Mutating a minibinder against a Pseudomonas MarR regulator

The target is a MarR family winged helix-turn-helix transcriptional regulator from an unclassified Pseudomonas.

Target sequence: MKPNSQTSEHVETPQFDTDSIVENHDEQLQAKISVDPRVYDDKGRSIAWRLKDTHRLYESRGQYLLLGREVTMGHWYYLRILSEHDGLSQQELSKRVGIHPNTAVPAMDNMEKNGLVTRVRDPKDRRRFCIHLTEKGRSLRDEMTPTLKALFARSVNGIADEELDMFFGVLEKIWSNLLNEKSAGSDAWEW

Starting binder sequence: MLTEKQKKAYEIMAKGLAEGDVKEALKKVLKEVMNVDDPEEIEDYSEFAEDIAEMAKEDLEEELK

Co-folded model of the target and the binder:
């Protein structure tokens, strides 16, 4: 029922409880919207799918480079942020990485188990835990930074500076368009 | 220079590639060598198993030269 799955063409019997007005609304809405196929098509090769698929390649290649290092590529993003901002709460850290705080809990548990971070209750606010890099976590980040930096450098080989500038500009505009839709009527998008 | 954990991880992945069981090999590496214990994360990364196994095999063969 997401962009890639048709809300099952409720037209015929999309859901058992929507065989009337809801079906007509969906058909009418779809009939009035014309969208560039690169942005959205019925085969799921939309702009969102392409972004996700490209990110998956970064994840796969980065995870290979981290093989045997007791961190996933997802954990790596936390190490990077903590090296700049040691002592953030889990909520603040998740916000800077761009994921929901509840997704961060298993990652922090695992990284603490592996000795990469510690959690210290804030003496001024016992409801908060502050996350600190250990010496092992800092050493791992320092050791792997050149290798992972090189991966990202290679990923843009042969791309001109003006092409990269345009790409990031377009990405920021898409981000802003999505945030404005949230601002217009939804409180569900905080990250 | 590969650490002992990296060598063990690469050998597990190369064996999995040779035996046609690369997803289980990567899950074993994640769980046992890297101490990753979130089942959802393990499953998610297991989808990259063939690509990771091939890169690991190439690097292990290079080290043996």
């Amino acid at each position: 029922m997401k962009p890639n799955s048709q809300t099952s063409e409720h037209v015929e019997t999309p859901q058992f409880d929507t065989d009337s007005i809801v079906e007509n609304h969906d058909e009418q809405l779809q009939a009035k919207i014309s969208v560039d196929p690169r942005v959205y098509d019925d085969k799921g090769r939309s702009i969102a799918w392409r972004l996700k698929d490209t990110h998956r390649l970064y994840e796969s290649r980065g995870q290979y480079l981290l093989l045997g290092r007791e961190v996933t590529m997802g954990h790596w993003y936390y190490l990077r942020i903590l090296s700049e901002h040691d002592g953030l709460s889990q909520q603040e850290l998740s916000k800077r990485v761009g994921i929901h705080p509840n997704t961060a809990v298993p990652a922090m548990d695992n990284m603490e188990k592996n000795g990469l971070v510690t959690r210290v209750r804030d003496p001024k606010d016992r409801r908060r835990f502050c996350i600190h890099l250990t010496e092992k976590g800092r050493s791992l980040r320092d050791e792997m930074t050149p290798t992972l930096k090189a991966l990202f450098a290679r990923s843009v080989n042969g791309i001109a500076d003006e092409e990269l500038d345009m790409f990031f500009g377009v990405l920021e505009k898409i981000w802003s368009n999505l945030l404005n839709e949230k601002s217009a009527g939804s409180d569900a998008w905080e990250w | 220079m590969l650490t002992e954990k990296q060598k063990k991880a690469y050998e597990i992945m190369a064996k999995g590639l040779a035996e046609g069981d690369v997803k289980e090999a990567l899950k074993k590496v994640l769980k046992e060598v890297m101490n990753v214990d979130d089942p959802e994360e393990i499953e998610d990364y297991s989808e990259f198993a063939e690509d990771i196994a091939e890169m690991a095999k190439e690097d292990l063969e290079e080290e043996l030269k």

Every structure and every effect on binding described here is predicted by computation, not measured.

Problem. The starting binder is the incumbent. What do the mutations E41->Y and F48->H, both in its helix 3, do?

Solution. Predicted affinity falls. Y41 keeps the glutamate's hydrogen bond to target T72 and reaches T103, but loses the bond to H75. H48 hydrogen-bonds to target S60, whereas phenylalanine packed against R56, E59 and S60. The smaller, polar ring may cover this patch poorly, though either mutation could be responsible.

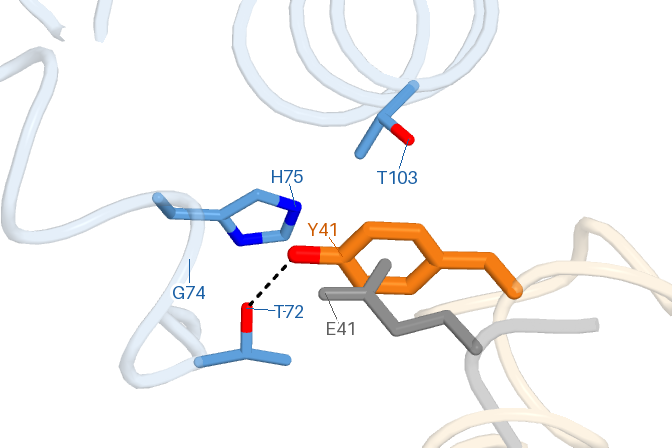
E41->Y is shown with target T72, H75 and T103, the old side chain in gray, the new in orange and target residues in blue. Each close-up shows one of several predicted models, with close polar atoms joined by dashes; only those that persist from model to model count as bonds in the text.

Problem. How does the binder fare with L26->V in helix 2 and D51->E in helix 3?

Solution. The pair is expected to hurt. The variant has no reliable pose, so its contacts are unknown. In the incumbent, L26 grazes target L67, while D51 hydrogen-bonds to S60 and forms a salt bridge with R61. Glutamate keeps the charge, but its extra length may misplace it.

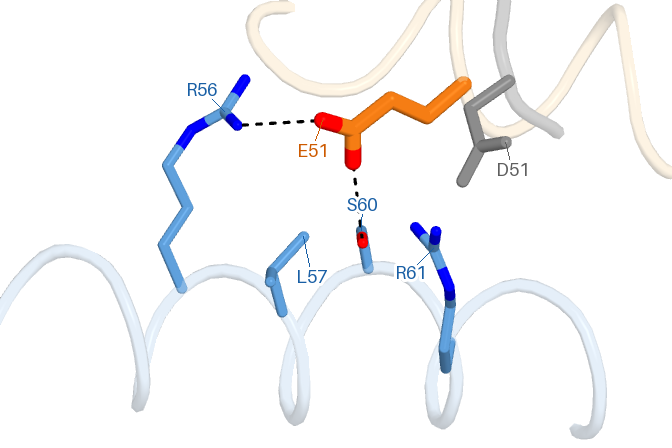
D51->E is shown with target R56, S60 and R61.

Problem. What follows from Q6->E and Y10->A in helix 1?

Solution. Predicted affinity is about unchanged. Where glutamine only brushed the target, E6 forms a salt bridge with R69. Alanine gives up the tyrosine's packing on target Y64 and L67, so a gain and a loss may cancel.

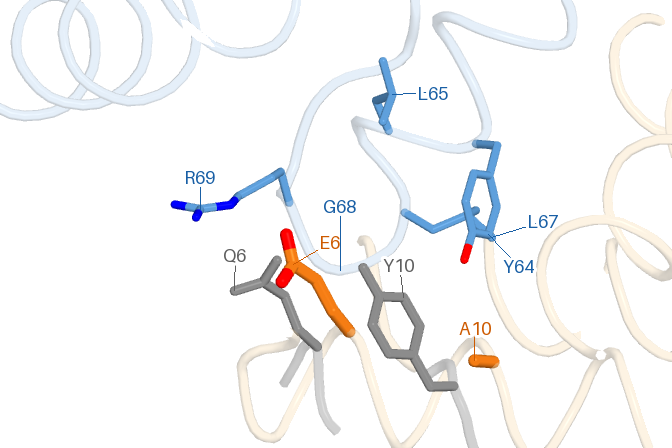
Q6->E and Y10->A are shown with target Y64, L67 and R69.

Problem. What if Q6->E is paired with E41->T in helix 3?

Solution. Binding is predicted to stay much the same. E6 again pairs with target R69, while the shorter T41 loses the hydrogen bonds to T72 and H75. This may be another even trade, and the starting binder remains the incumbent.

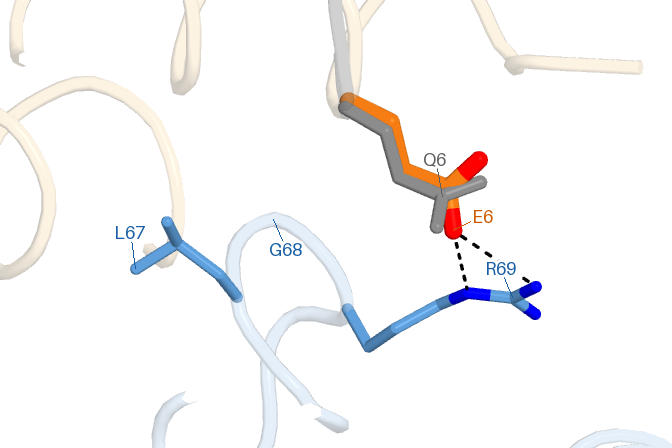
Q6->E is shown with target L67, G68 and R69.

Problem. What is the effect of Y10->K in helix 1 with F48->Y in helix 3?

Solution. Predicted affinity rises, and this variant becomes the incumbent. K10 packs on target Y64 but lets go of L67. Y48 preserves the aromatic packing on target R56, E59 and S60, and nearby binder D51 gains a salt bridge with R56. Tyrosine plausibly suits this polar surface, but neither mutation can be credited alone.

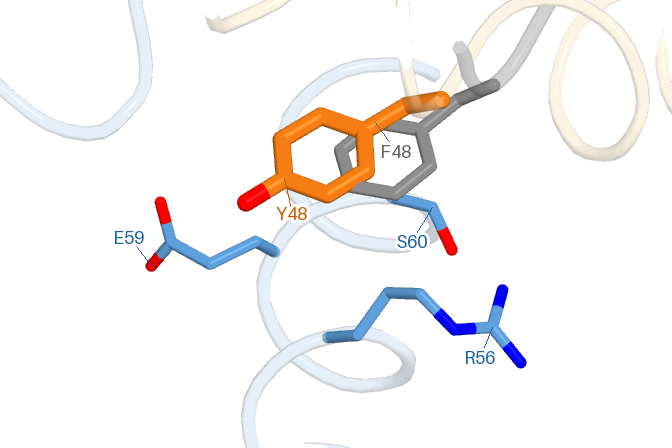
F48->Y is shown with target R56, E59 and S60.

Problem. How do M34->E in helix 2 and A56->E in helix 3 affect binding?

Solution. They are predicted to weaken it. Methionine lay against target L67, G68 and R69. E34 adds hydrogen bonds to the backbone of G68, R69 and E70, and E56 bonds to Y64, which alanine hardly reached. However, binder V29 and V36 lose their packing on target L67 and T72. The new bonds may not repay that loss and the cost of taking charges out of water.

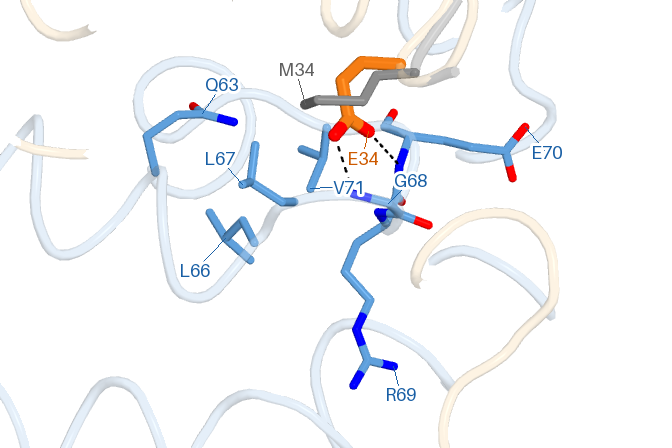
M34->E is shown with target L67, G68, R69 and E70.

Problem. What happens with K5->Y in helix 1 and Y48->Q in helix 3?

Solution. Predicted affinity falls sharply, and no dependable pose emerges. The mutations remove the lysine that pairs with target E70 and the ring lying on R56, E59 and S60. Together with F48->H, this suggests that position 48 favors a large aromatic.

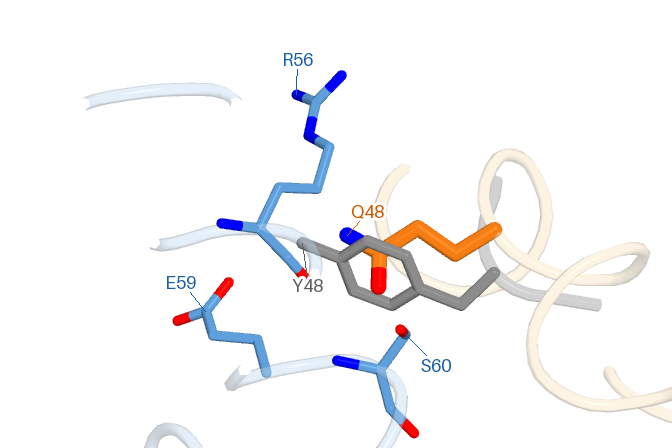
Y48->Q is shown with target R56, E59 and S60.

Problem. What about K10->Q in helix 1 and D37->L in the loop before helix 3?

Solution. These are expected to hurt badly, and the binder's placement becomes uncertain. K10 packed on target Y64, and D37 formed a salt bridge with K113, which leucine cannot do. Since position 10 accepted alanine in an earlier pair, the aspartate is the likelier loss.

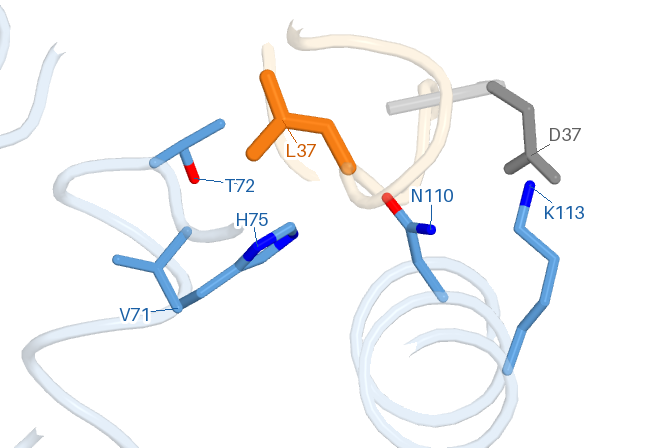
D37->L is shown, laid onto the incumbent's pose, with target N110 and K113.

Problem. What does Q6->E in helix 1 do alongside L26->M in helix 2?

Solution. The pair is predicted to strengthen binding, and both mutations enter the incumbent. Flexible M26 packs against target L67, which leucine only grazed. E6, like the glutamine, merely skims L67, G68 and R69 here. Better hydrophobic cover of L67 is a plausible explanation, though M26 is never tested alone.

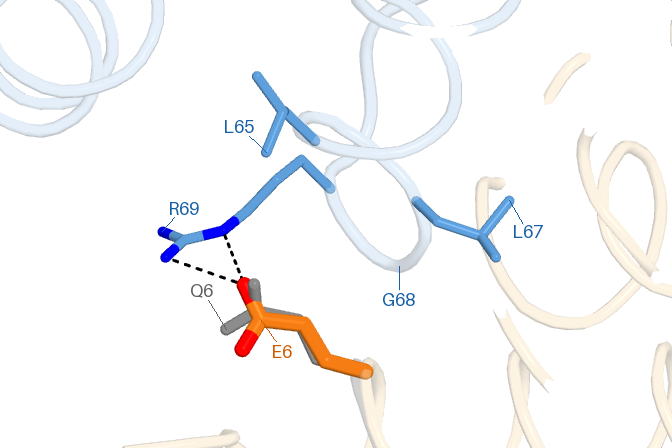
Q6->E is shown with target L67, G68 and R69.

Problem. How do E6->G and A9->V in helix 1 compare with the incumbent?

Solution. Predicted affinity drops steeply. V9 packs on target L67 as alanine did, and G6 loses only a faint touch on R69. Binder M34 shifts from target G68 toward E70, V71 and T72. These contacts explain little, but glycine and valine both favor helices less than the residues they replace.

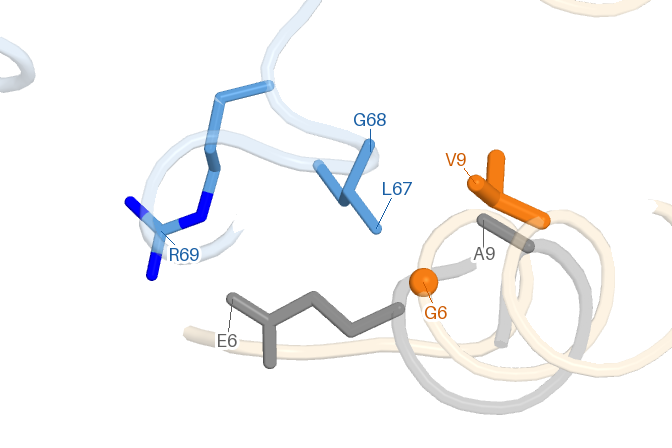
A9->V and E6->G are shown with target L67, G68 and R69.

Problem. What comes of V29->Y in helix 2 and V36->Y in the following loop?

Solution. Binding is predicted to weaken greatly, with no trustworthy pose. The valines packed on target L67 and T72, respectively, and one or both sites probably lack room for a ring.

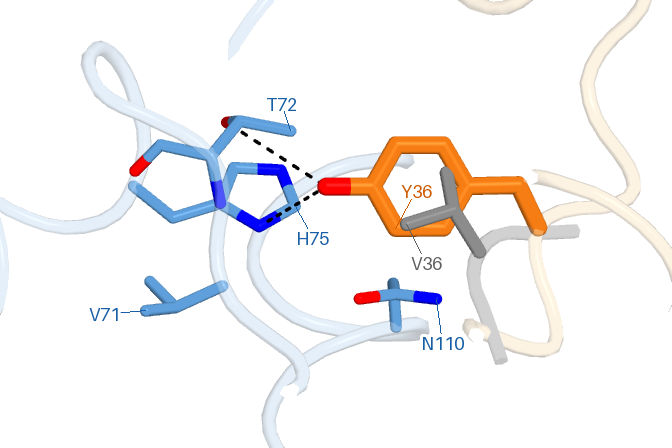
V36->Y is shown with target T72, H75 and N110.

Problem. What is expected of A9->L in helix 1 and E41->V in helix 3?

Solution. A large fall in predicted affinity follows. L9 touches target L67 just as alanine did, while V41 loses the glutamate's hydrogen bond to T72. The similarly shaped threonine was tolerated at 41 in an earlier pair, so the trouble may be lost polarity there or crowding at 9.

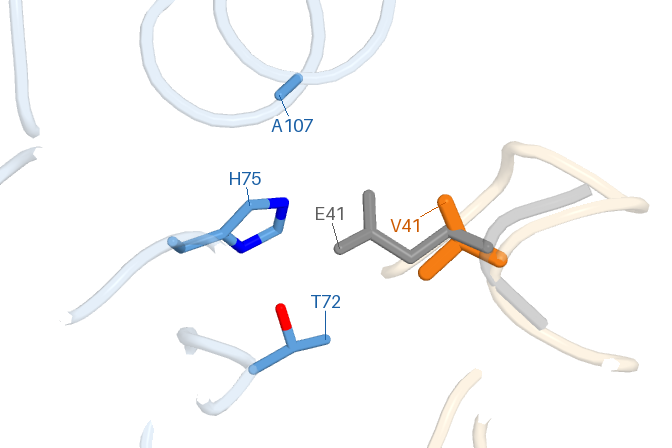
E41->V is shown with target T72 and H75.

Problem. How does the binder respond to D37->S in the loop and I52->Q in helix 3?

Solution. The mutations are expected to hurt severely, and the complex cannot be modelled with confidence. Serine lacks the charge that paired D37 with target K113. Glutamine puts a polar group where isoleucine nestled against Q63, Y64 and L67. Either could be costly.

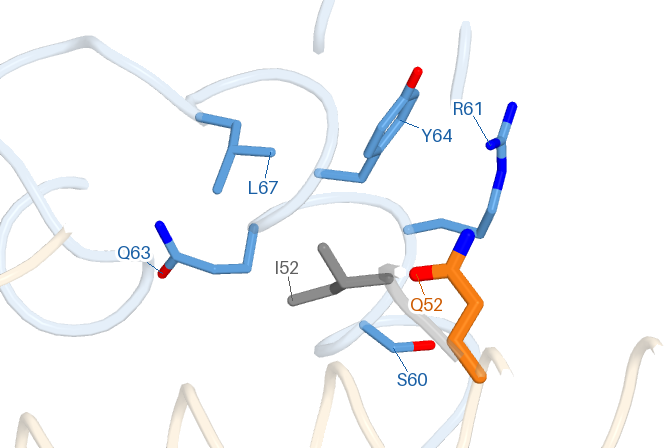
I52->Q is shown, laid onto the incumbent's pose, with target Q63, Y64 and L67.

Problem. What do D51->E and M55->A in helix 3 bring?

Solution. Predicted affinity falls a long way. E51 retains the salt bridge with target R56 but loses the hydrogen bond to S60. A55 still touches target Y64, but loses methionine's packing on R61 and the backbone hydrogen bond to Y64. Both variants carrying E51 fare worse, hinting that aspartate's shorter reach fits better.

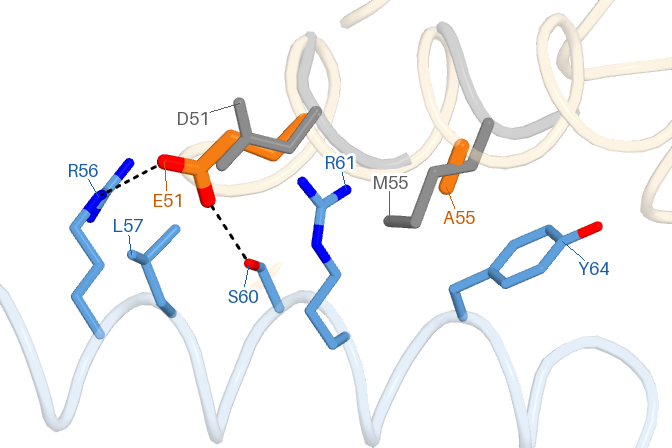
D51->E and M55->A are shown with target R56, S60, R61 and Y64.

Problem. What is the result of Y45->L and Y48->R in helix 3?

Solution. They are predicted to weaken binding markedly, leaving no credible pose. Y45 packed on target Q63, T72 and M73 and hydrogen-bonded to E59 and the G74 backbone, bonds that a leucine side chain cannot make. R48 replaces the other ring with a positive charge that target R56 may repel.

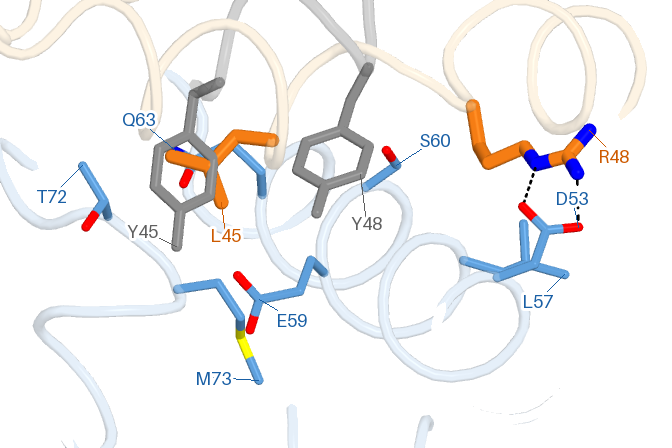
Y45->L and Y48->R are shown with target E59, S60, Q63, T72 and M73.

Problem. What changes with K10->R in helix 1 and E41->S in helix 3?

Solution. Predicted affinity rises, making this the new incumbent. Lysine contacted only target Y64. Arginine, with its broader set of hydrogen-bond donors, keeps that contact, packs on L67 and bonds to the backbone of both. S41 bonds to target H75 in place of T72. These gains seem to outweigh losses such as binder K5's salt bridge with target E70, though the two mutations' shares are unknown.

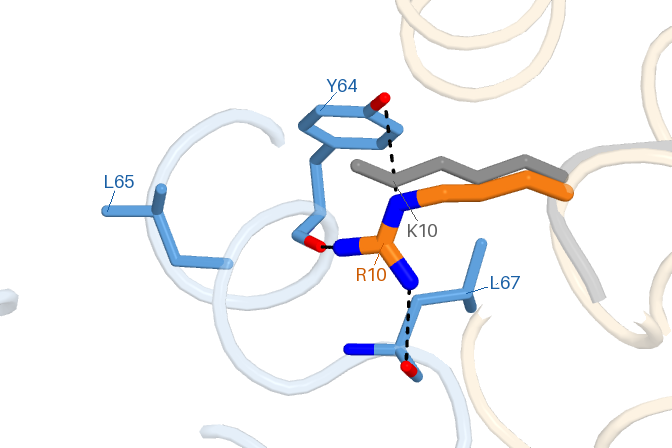
K10->R is shown with target Y64, L65 and L67.

This incumbent is the best design overall, carrying Q6->E, Y10->R, L26->M, E41->S and F48->Y. Its interface is modelled with confidence, and its predicted affinity is far above the starting binder's.

Final binder sequence: MLTEKEKKAREIMAKGLAEGDVKEAMKKVLKEVMNVDDPESIEDYSEYAEDIAEMAKEDLEEELK

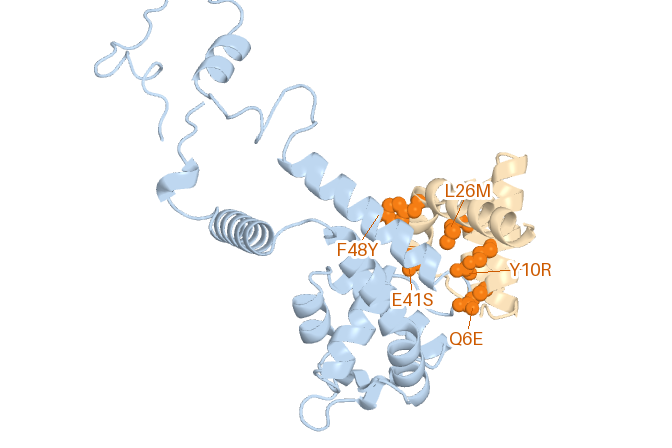
The whole final complex is shown with the target in pale blue, the binder in pale orange and the side chains that differ from the start as orange spheres.

The predictions favor close hydrophobic cover of target L67, supplied by binder A9, M26, V29, M34 and I52, with R10 bonding to the adjacent target backbone. Along helix 3, they favor tyrosines at 45 and 48, aspartate at 51 facing target R56 and S60, and methionine at 55 against R61 and Y64. At the edges, they favor acidic E6 and D37 opposite target R69 and K113, compact V36 on T72, and a small polar residue at 41 near H75.

They disfavor added bulk at binder positions 9, 29 and 36, glycine in helix 1, polar replacements at 34 and 52, loss of the rings at 45 and 48, and changes to either aspartate. Because every variant pairs two mutations, each single-position preference remains an inference.